# Reading a Minibinder's Interface with a Photobacterium Aminopeptidase

The starting design is a 94-residue helical minibinder that rests its third helix, the following loop and part of its fourth helix against an aminopeptidase from Photobacterium.

Target sequence: MDYDFSQTEINIEQGTLVVTPPLFEFDNFTVVAKVLLQRLDATLIDQEPSADLQQWLIDFEGCQLLLKAEYYTASMWLELLTLNDIESLIFIQQLLSHY

Starting design: MSGEERRVLEELKRAAREVVEKGRRGTPKEELVRDMSALIARLERALEESEGASEEYVEEVGEVYIPAYRAHLVVRKNPANLQKRLDQLEEVAQ

Backbone model:
Amino acid sequence: MDYDFSQTEINIEQGTLVVTPPLFEFDNFTVVAKVLLQRLDATLIDQEPSADLQQWLIDFEGCQLLLKAEYYTASMWLELLTLNDIESLIFIQQLLSHY
Amino acid sequence: MSGEERRVLEELKRAAREVVEKGRRGTPKEELVRDMSALIARLERALEESEGASEEYVEEVGEVYIPAYRAHLVVRKNPANLQKRLDQLEEVAQ
Repeated sequence: MDYDFSQTEINIEQGTLVVTPPLFEFDNFTVVAKVLLQRLDATLIDQEPSADLQQWLIDFEGCQLLLKAEYYTASMWLELLTLNDIESLIFIQQLLSHY
Repeated sequence: MSGEERRVLEELKRAAREVVEKGRRGTPKEELVRDMSALIARLERALEESEGASEEYVEEVGEVYIPAYRAHLVVRKNPANLQKRLDQLEEVAQ
């Protein structure tokens, strides 16, 4: 499955990286999210689905992040647990957009 | 790629290989973190100063930068993966 994650929008102050997947529906979040994790070589730690929001706790090179998706808005983003890890989020943006 | 661009790229790759060797040798963590930070700073400066550079040069510097930055992160945050990321850095720094 060829997803293009290169279109991203970072908010340094909020510690979020919005990712625009090519296909996103309520039923395919797991597929898209798994491809994103493979692209990042990140590990799924835990998942907590709810009616309108998917939330995965992931580990990227020792930095724990939340991967969130909301069906109603068809949006997906990474969210830092602490702004102390902002350099990791900036690097993820570079990784997705560059290589 | 120009001859100057090739020389700079080779110097960056050599610096990367030296850091890989230090990491495999069990260099003290504080020294390795310092050397990684210096390598990352050189790579970032090379990318920032690449106005007018060939696309091949920019691409190859970027190909070293990604595994170098991953290795940089794991020294502090994920030391169990250090050798894996050093192997990846070595592959691109040949």

The binder's Ile66, Tyr69, Arg70 and Leu73 gather around target Phe91, while its Arg70, Lys77, Lys84 and Arg85 form salt bridges with the target's acidic residues. All structures and binding outcomes here are computational estimates, and none has been measured. Each candidate is built from and compared with the template, the best design so far.

## 1. Positions 59, 73 and 78

What follows from changing binder glutamate 59 to isoleucine, leucine 73 to arginine and asparagine 78 to arginine?

Predicted affinity is far lower. In the template, Leu73 lies against target Glu61 and Phe91, and Asn78 against target Glu61 and Gly62. The candidate has no reliable placement, and this result cannot separate the substitutions.

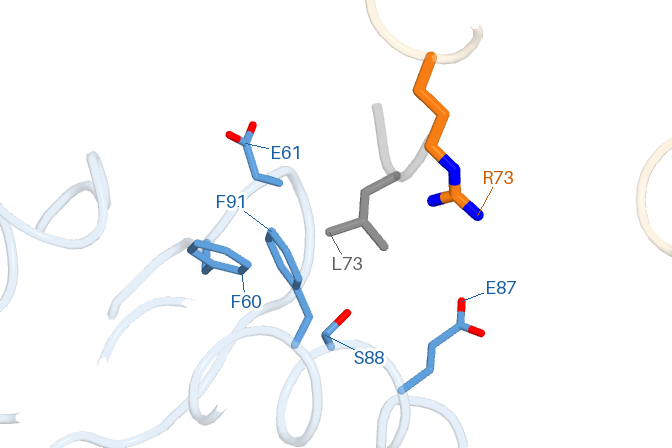
Leucine 73 to arginine, overlaid on the template's pose near target Glu61 and Phe91, with the old side chain gray, the new orange and target residues blue. Dashes in these pictures mark polar contacts in a single prediction; the text goes by what most predictions agree on, which may be fewer bonds.

## 2. Position 69

How does changing tyrosine 69 to tryptophan in the binder's third helix fare?

It is predicted to weaken binding greatly. Tyrosine leans on target Phe91, whereas the candidate cannot be docked with confidence. The larger ring may not fit.

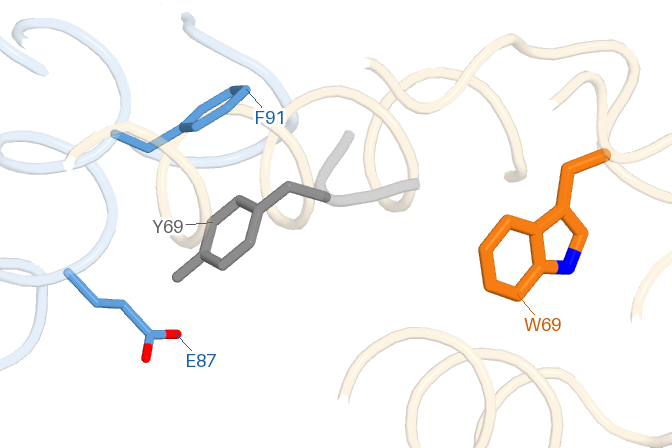
Tyrosine 69 to tryptophan, overlaid on the template's pose beside target Glu87 and Phe91.

## 3. Positions 58, 65 and 66

What about binder valine 58 to tryptophan, tyrosine 65 to glutamine and isoleucine 66 to tyrosine?

The candidate is inferior by the score. Position 65 loses its hydrogen bond to target Gln94. Position 66 leaves target Phe91 and Tyr99 for Gln94, Leu95 and His98, and position 58 stays unengaged. Either interface change could be responsible.

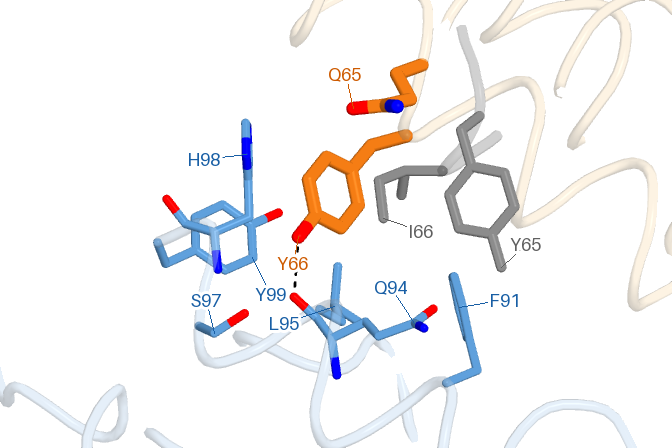
Isoleucine 66 to tyrosine and tyrosine 65 to glutamine, with target Phe91, Gln94 and His98.

## 4. Position 85

What happens on changing arginine 85 to tyrosine in the binder's fourth helix?

Predicted affinity is lower. Arginine forms salt bridges with target Asp41 and Glu61, while tyrosine touches and hydrogen-bonds to Glu61 alone. This acidic pair probably prefers a positive partner.

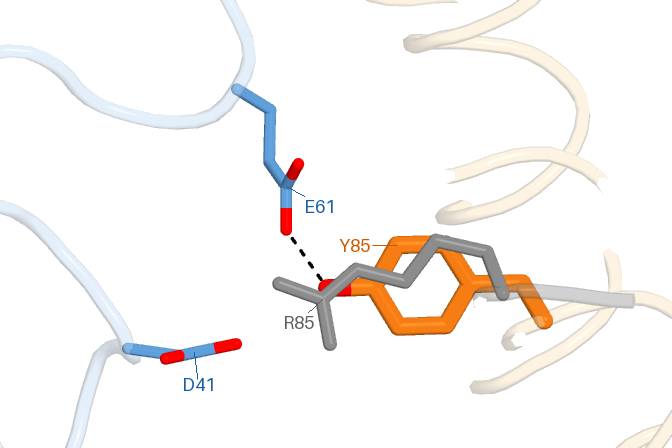
Arginine 85 to tyrosine, with target Asp41 and Glu61.

## 5. Position 57

Does changing tyrosine 57 to tryptophan in the binder's third helix matter?

It is predicted to strengthen binding, and this candidate becomes the template. Neither residue steadily touches the target. Elsewhere, binder Ile66 reaches target Gln94 and binder Asn81 hydrogen-bonds to target Glu61, so the benefit may be indirect.

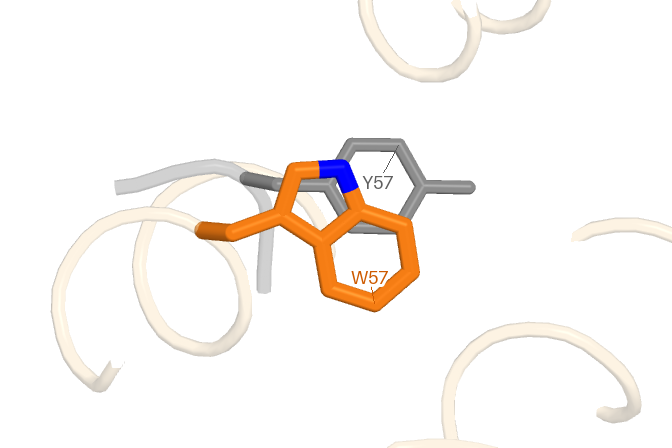
Tyrosine 57 to tryptophan, with no target residue close enough to draw.

## 6. Position 78

How does the binder's loop respond to changing asparagine 78 to tyrosine?

The result is far inferior by the score. Asparagine nestles against target Glu61 and hydrogen-bonds to it, but tyrosine yields no trustworthy pose. The loop may lack room for a ring.

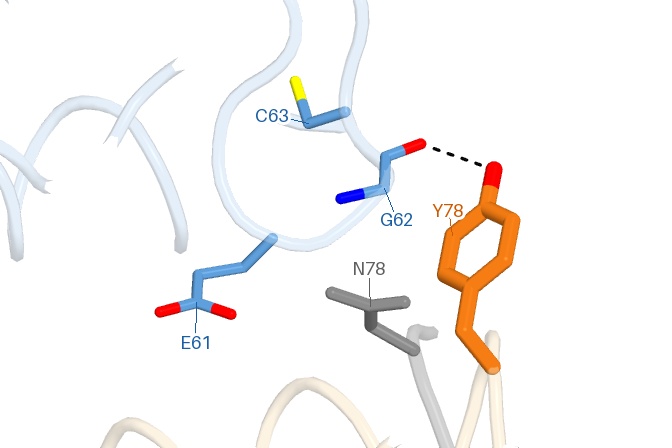
Asparagine 78 to tyrosine, with target Glu61, Gly62 and Cys63.

## 7. Position 77

What does changing lysine 77 to tyrosine do at the end of the binder's third helix?

Predicted affinity is much lower. A salt bridge with target Asp85 gives way to contact with Gly62, and binder Asn78 loses its hydrogen bond to target Glu61. The charge pairing appears important.

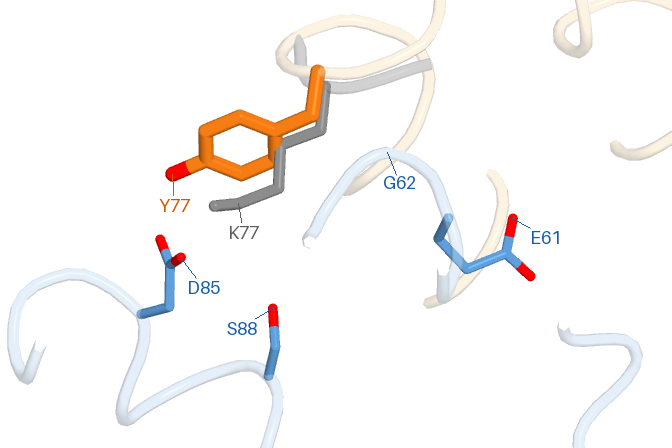
Lysine 77 to tyrosine, with target Gly62 and Asp85.

## 8. Positions 70, 84 and 85

How do binder arginine 70 to leucine, lysine 84 to tyrosine and arginine 85 to lysine fare together?

They are predicted to weaken binding sharply. The original residues supply the salt bridges to target Asp41 and Glu61, and the candidate finds no convincing placement. Reduced positive charge is a plausible cause, though no substitution is isolated.

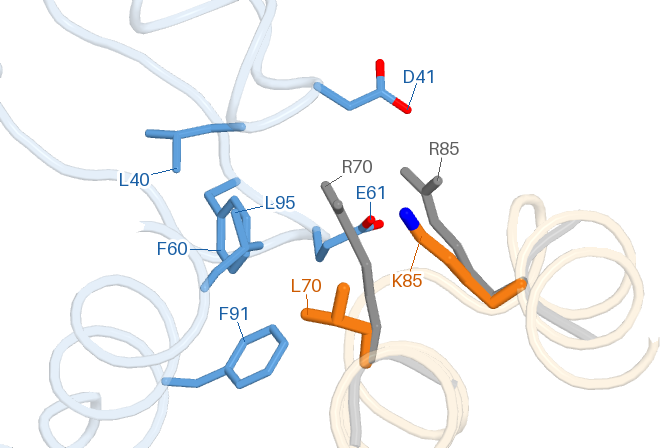
Arginine 70 to leucine and arginine 85 to lysine, overlaid on the template's pose near target Asp41, Glu61 and Phe91.

## 9. Position 69

What comes of changing binder tyrosine 69 to isoleucine?

Predicted affinity is lower. Isoleucine keeps contact with target Phe91 and adds Gln94, but binder Ile66 loses both. The branched side chain may shift how the helix sits.

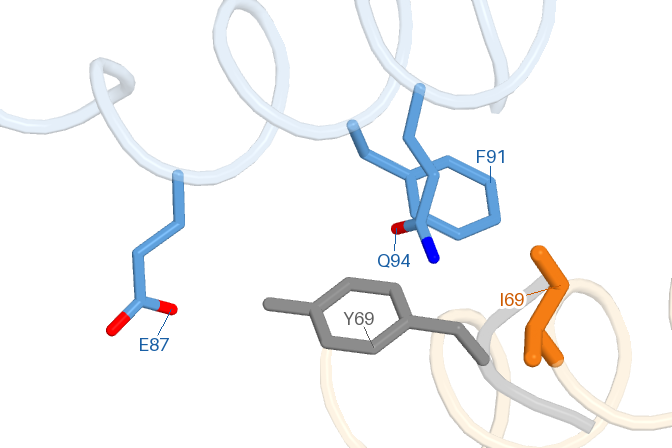
Tyrosine 69 to isoleucine, with target Glu87, Phe91 and Gln94.

## 10. Position 59

What does binder glutamate 59 to isoleucine do alone?

It is far inferior by the score. Glu59, on the third helix, has no lasting target contact, so contacts do not explain why the pose becomes uncertain. This substitution could have sufficed for the first candidate's decline.

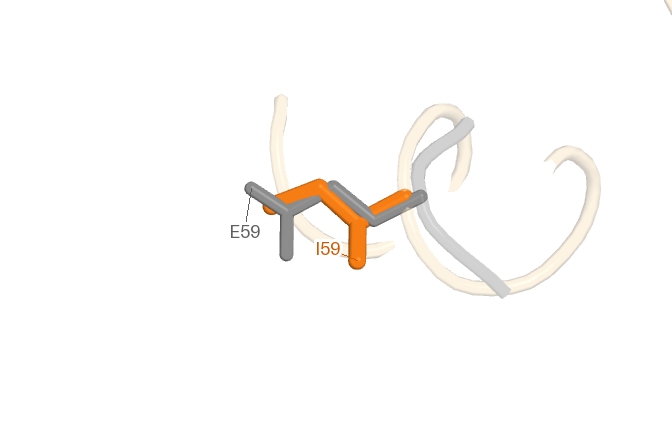
Glutamate 59 to isoleucine, overlaid on the template's pose with no target residue close enough to draw.

## 11. Position 74

How does changing valine 74 to alanine in the binder's third helix turn out?

Predicted affinity is higher, and Ala74 joins Trp57 in the template. Alanine still touches target Glu61, while binder Arg70 gains a hydrogen bond to the backbone of target Asp41 and binder Asn78 meets target Gly62. Less bulk may allow closer seating.

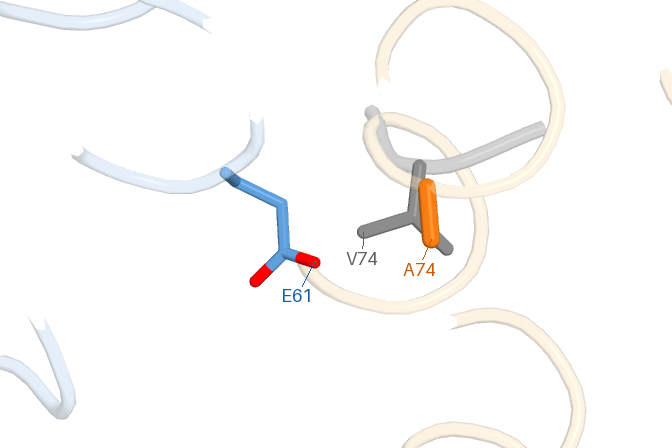
Valine 74 to alanine, with target Glu61.

## 12. Position 70

What is the effect of changing binder arginine 70 to lysine?

Binding is predicted to weaken greatly. Arginine hydrogen-bonds to the target backbone at Leu40 and Asp41, lies against Phe60 and Phe91, and pairs with Glu61. Lysine gives no dependable pose, suggesting that charge alone is insufficient.

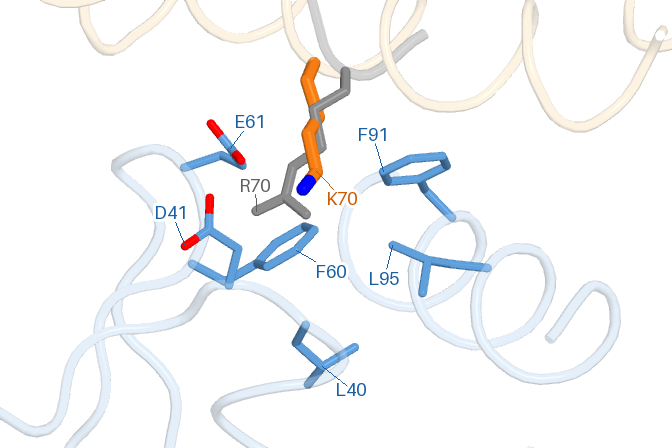
Arginine 70 to lysine, with target Leu40, Asp41, Glu61 and Phe91.

## 13. Position 69

Where does binder tyrosine 69 to leucine rank?

It is far inferior by the score. Tyrosine touches target Phe91 and, in this template, hydrogen-bonds to Glu87. Leucine instead meets target Gln94 and Leu95, and binder Ile66 loses target Phe91, suggesting a displaced helix.

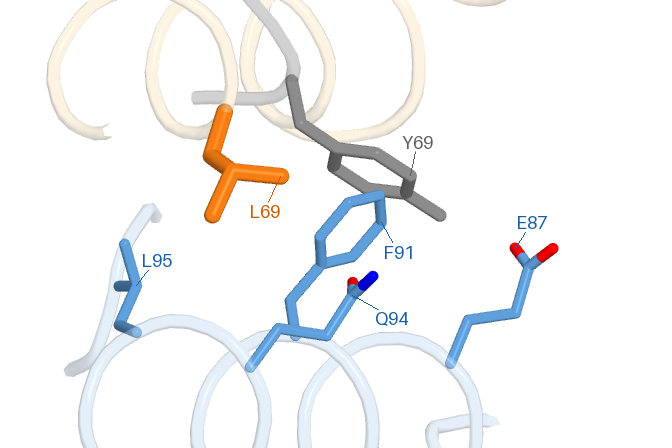
Tyrosine 69 to leucine, with target Glu87, Phe91, Gln94 and Leu95.

## 14. Positions 63, 65 and 70

What results from binder glutamate 63 to aspartate, tyrosine 65 to phenylalanine and arginine 70 to tyrosine?

The candidate is superior by the score, and all three substitutions enter the template. Asp63 hydrogen-bonds to target His98, which glutamate only grazes. Phe65 gives up the hydrogen bond to target Gln94 but rests against it and Phe91.

Tyr70 loses the salt bridge yet keeps the hydrogen bond to the backbone of target Leu40, fitting against Phe60, Glu61, Phe91 and Leu95. A ring with a polar tip seems suited to this largely hydrophobic patch, although the credit cannot be divided.

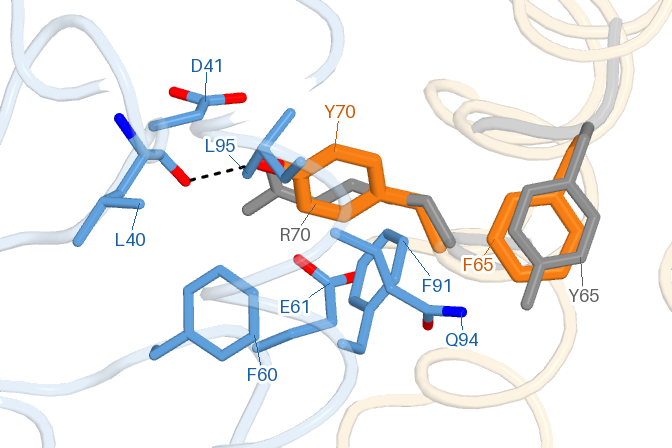
Arginine 70 to tyrosine and tyrosine 65 to phenylalanine, with target Leu40, Phe60, Phe91 and Gln94.

## 15. Position 69

How does binder tyrosine 69 to valine compare?

Its predicted affinity is far lower. Valine retains contact with target Phe91 and adds Leu95, but binder Asp63 loses its hydrogen bonds to target His98 and binder Phe65 leaves target Phe91. Tyrosine may keep its neighbors aligned.

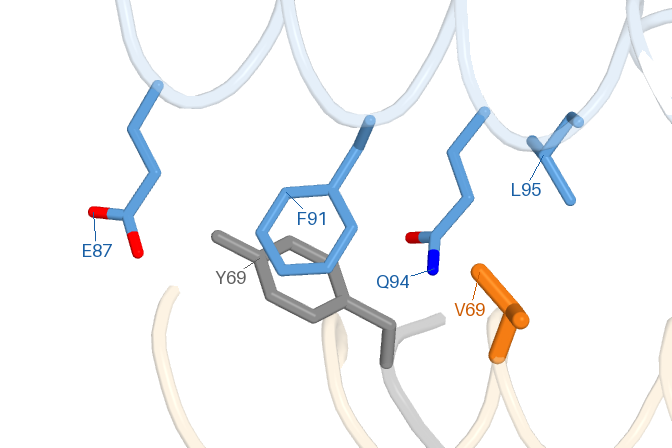
Tyrosine 69 to valine, with target Phe91 and Leu95.

## 16. Position 73

What happens with binder leucine 73 to methionine?

Predicted affinity is about the same, so the template stays. Methionine preserves contact with target Glu61 and Phe91 and adds Phe60, while binder Arg76 loses a salt bridge with target Glu87. These changes may offset each other.

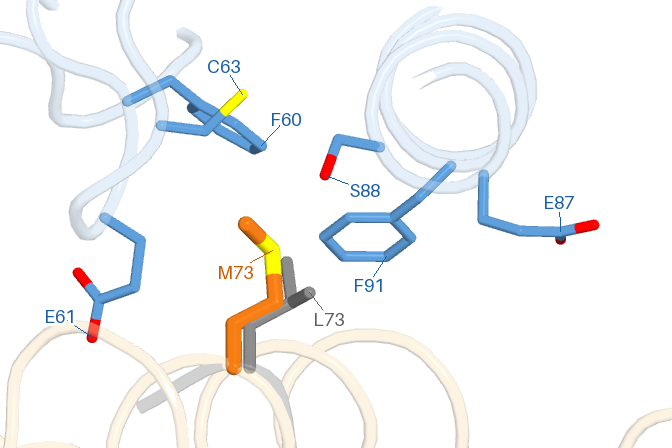
Leucine 73 to methionine, with target Phe60, Glu61 and Phe91.

## 17. Position 91

Does changing glutamate 91 to alanine in the binder's fourth helix matter?

The candidate is comparable by the score and is not carried forward. Neither side chain holds a target contact, consistent with a position outside the interface.

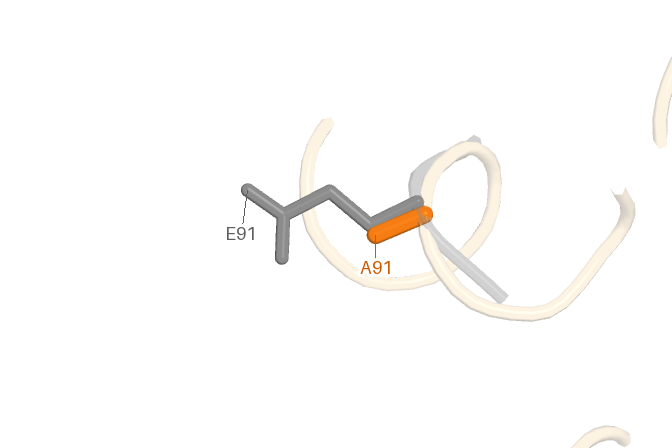
Binder glutamate 91 to alanine, with no target residue close enough to draw.

## What this target wants from a binder

Candidate 14 is the best overall, with predicted affinity far higher than the starting design's. It carries Trp57, Asp63, Phe65, Tyr70 and Ala74.

Final design: MSGEERRVLEELKRAAREVVEKGRRGTPKEELVRDMSALIARLERALEESEGASEEWVEEVGDVFIPAYYAHLAVRKNPANLQKRLDQLEEVAQ

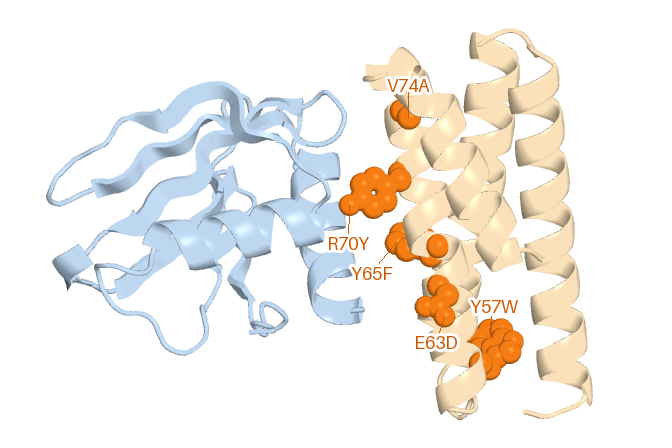
The final complex, with the target pale blue, the binder pale orange and side chains that differ from the start as orange spheres.

The predictions favor a hydrophobic binder face around target Phe91, built from Phe65, Ile66, Tyr69, Tyr70 and leucine or methionine at 73. Tyrosine outranks every alternative tried at 69. At 70, the favored designs combine broad packing with a hydrogen bond to the target backbone.

Around this face, they favor positive binder residues opposite target acids: Arg76 with Glu87, Lys77 with Asp85, Lys84 with Asp41, and Arg85 with Asp41 and Glu61. Compact binder residues Ala74 and Asn78 suit the target's Glu61 loop, while binder Asp63 offers hydrogen bonds to target His98.

The predictions argue against tryptophan or aliphatic residues at binder position 69, lysine at 70, and tyrosine at 77, 78 or 85. Binder positions without steady contacts also count: tryptophan is favored at 57, and isoleucine is best avoided at 59.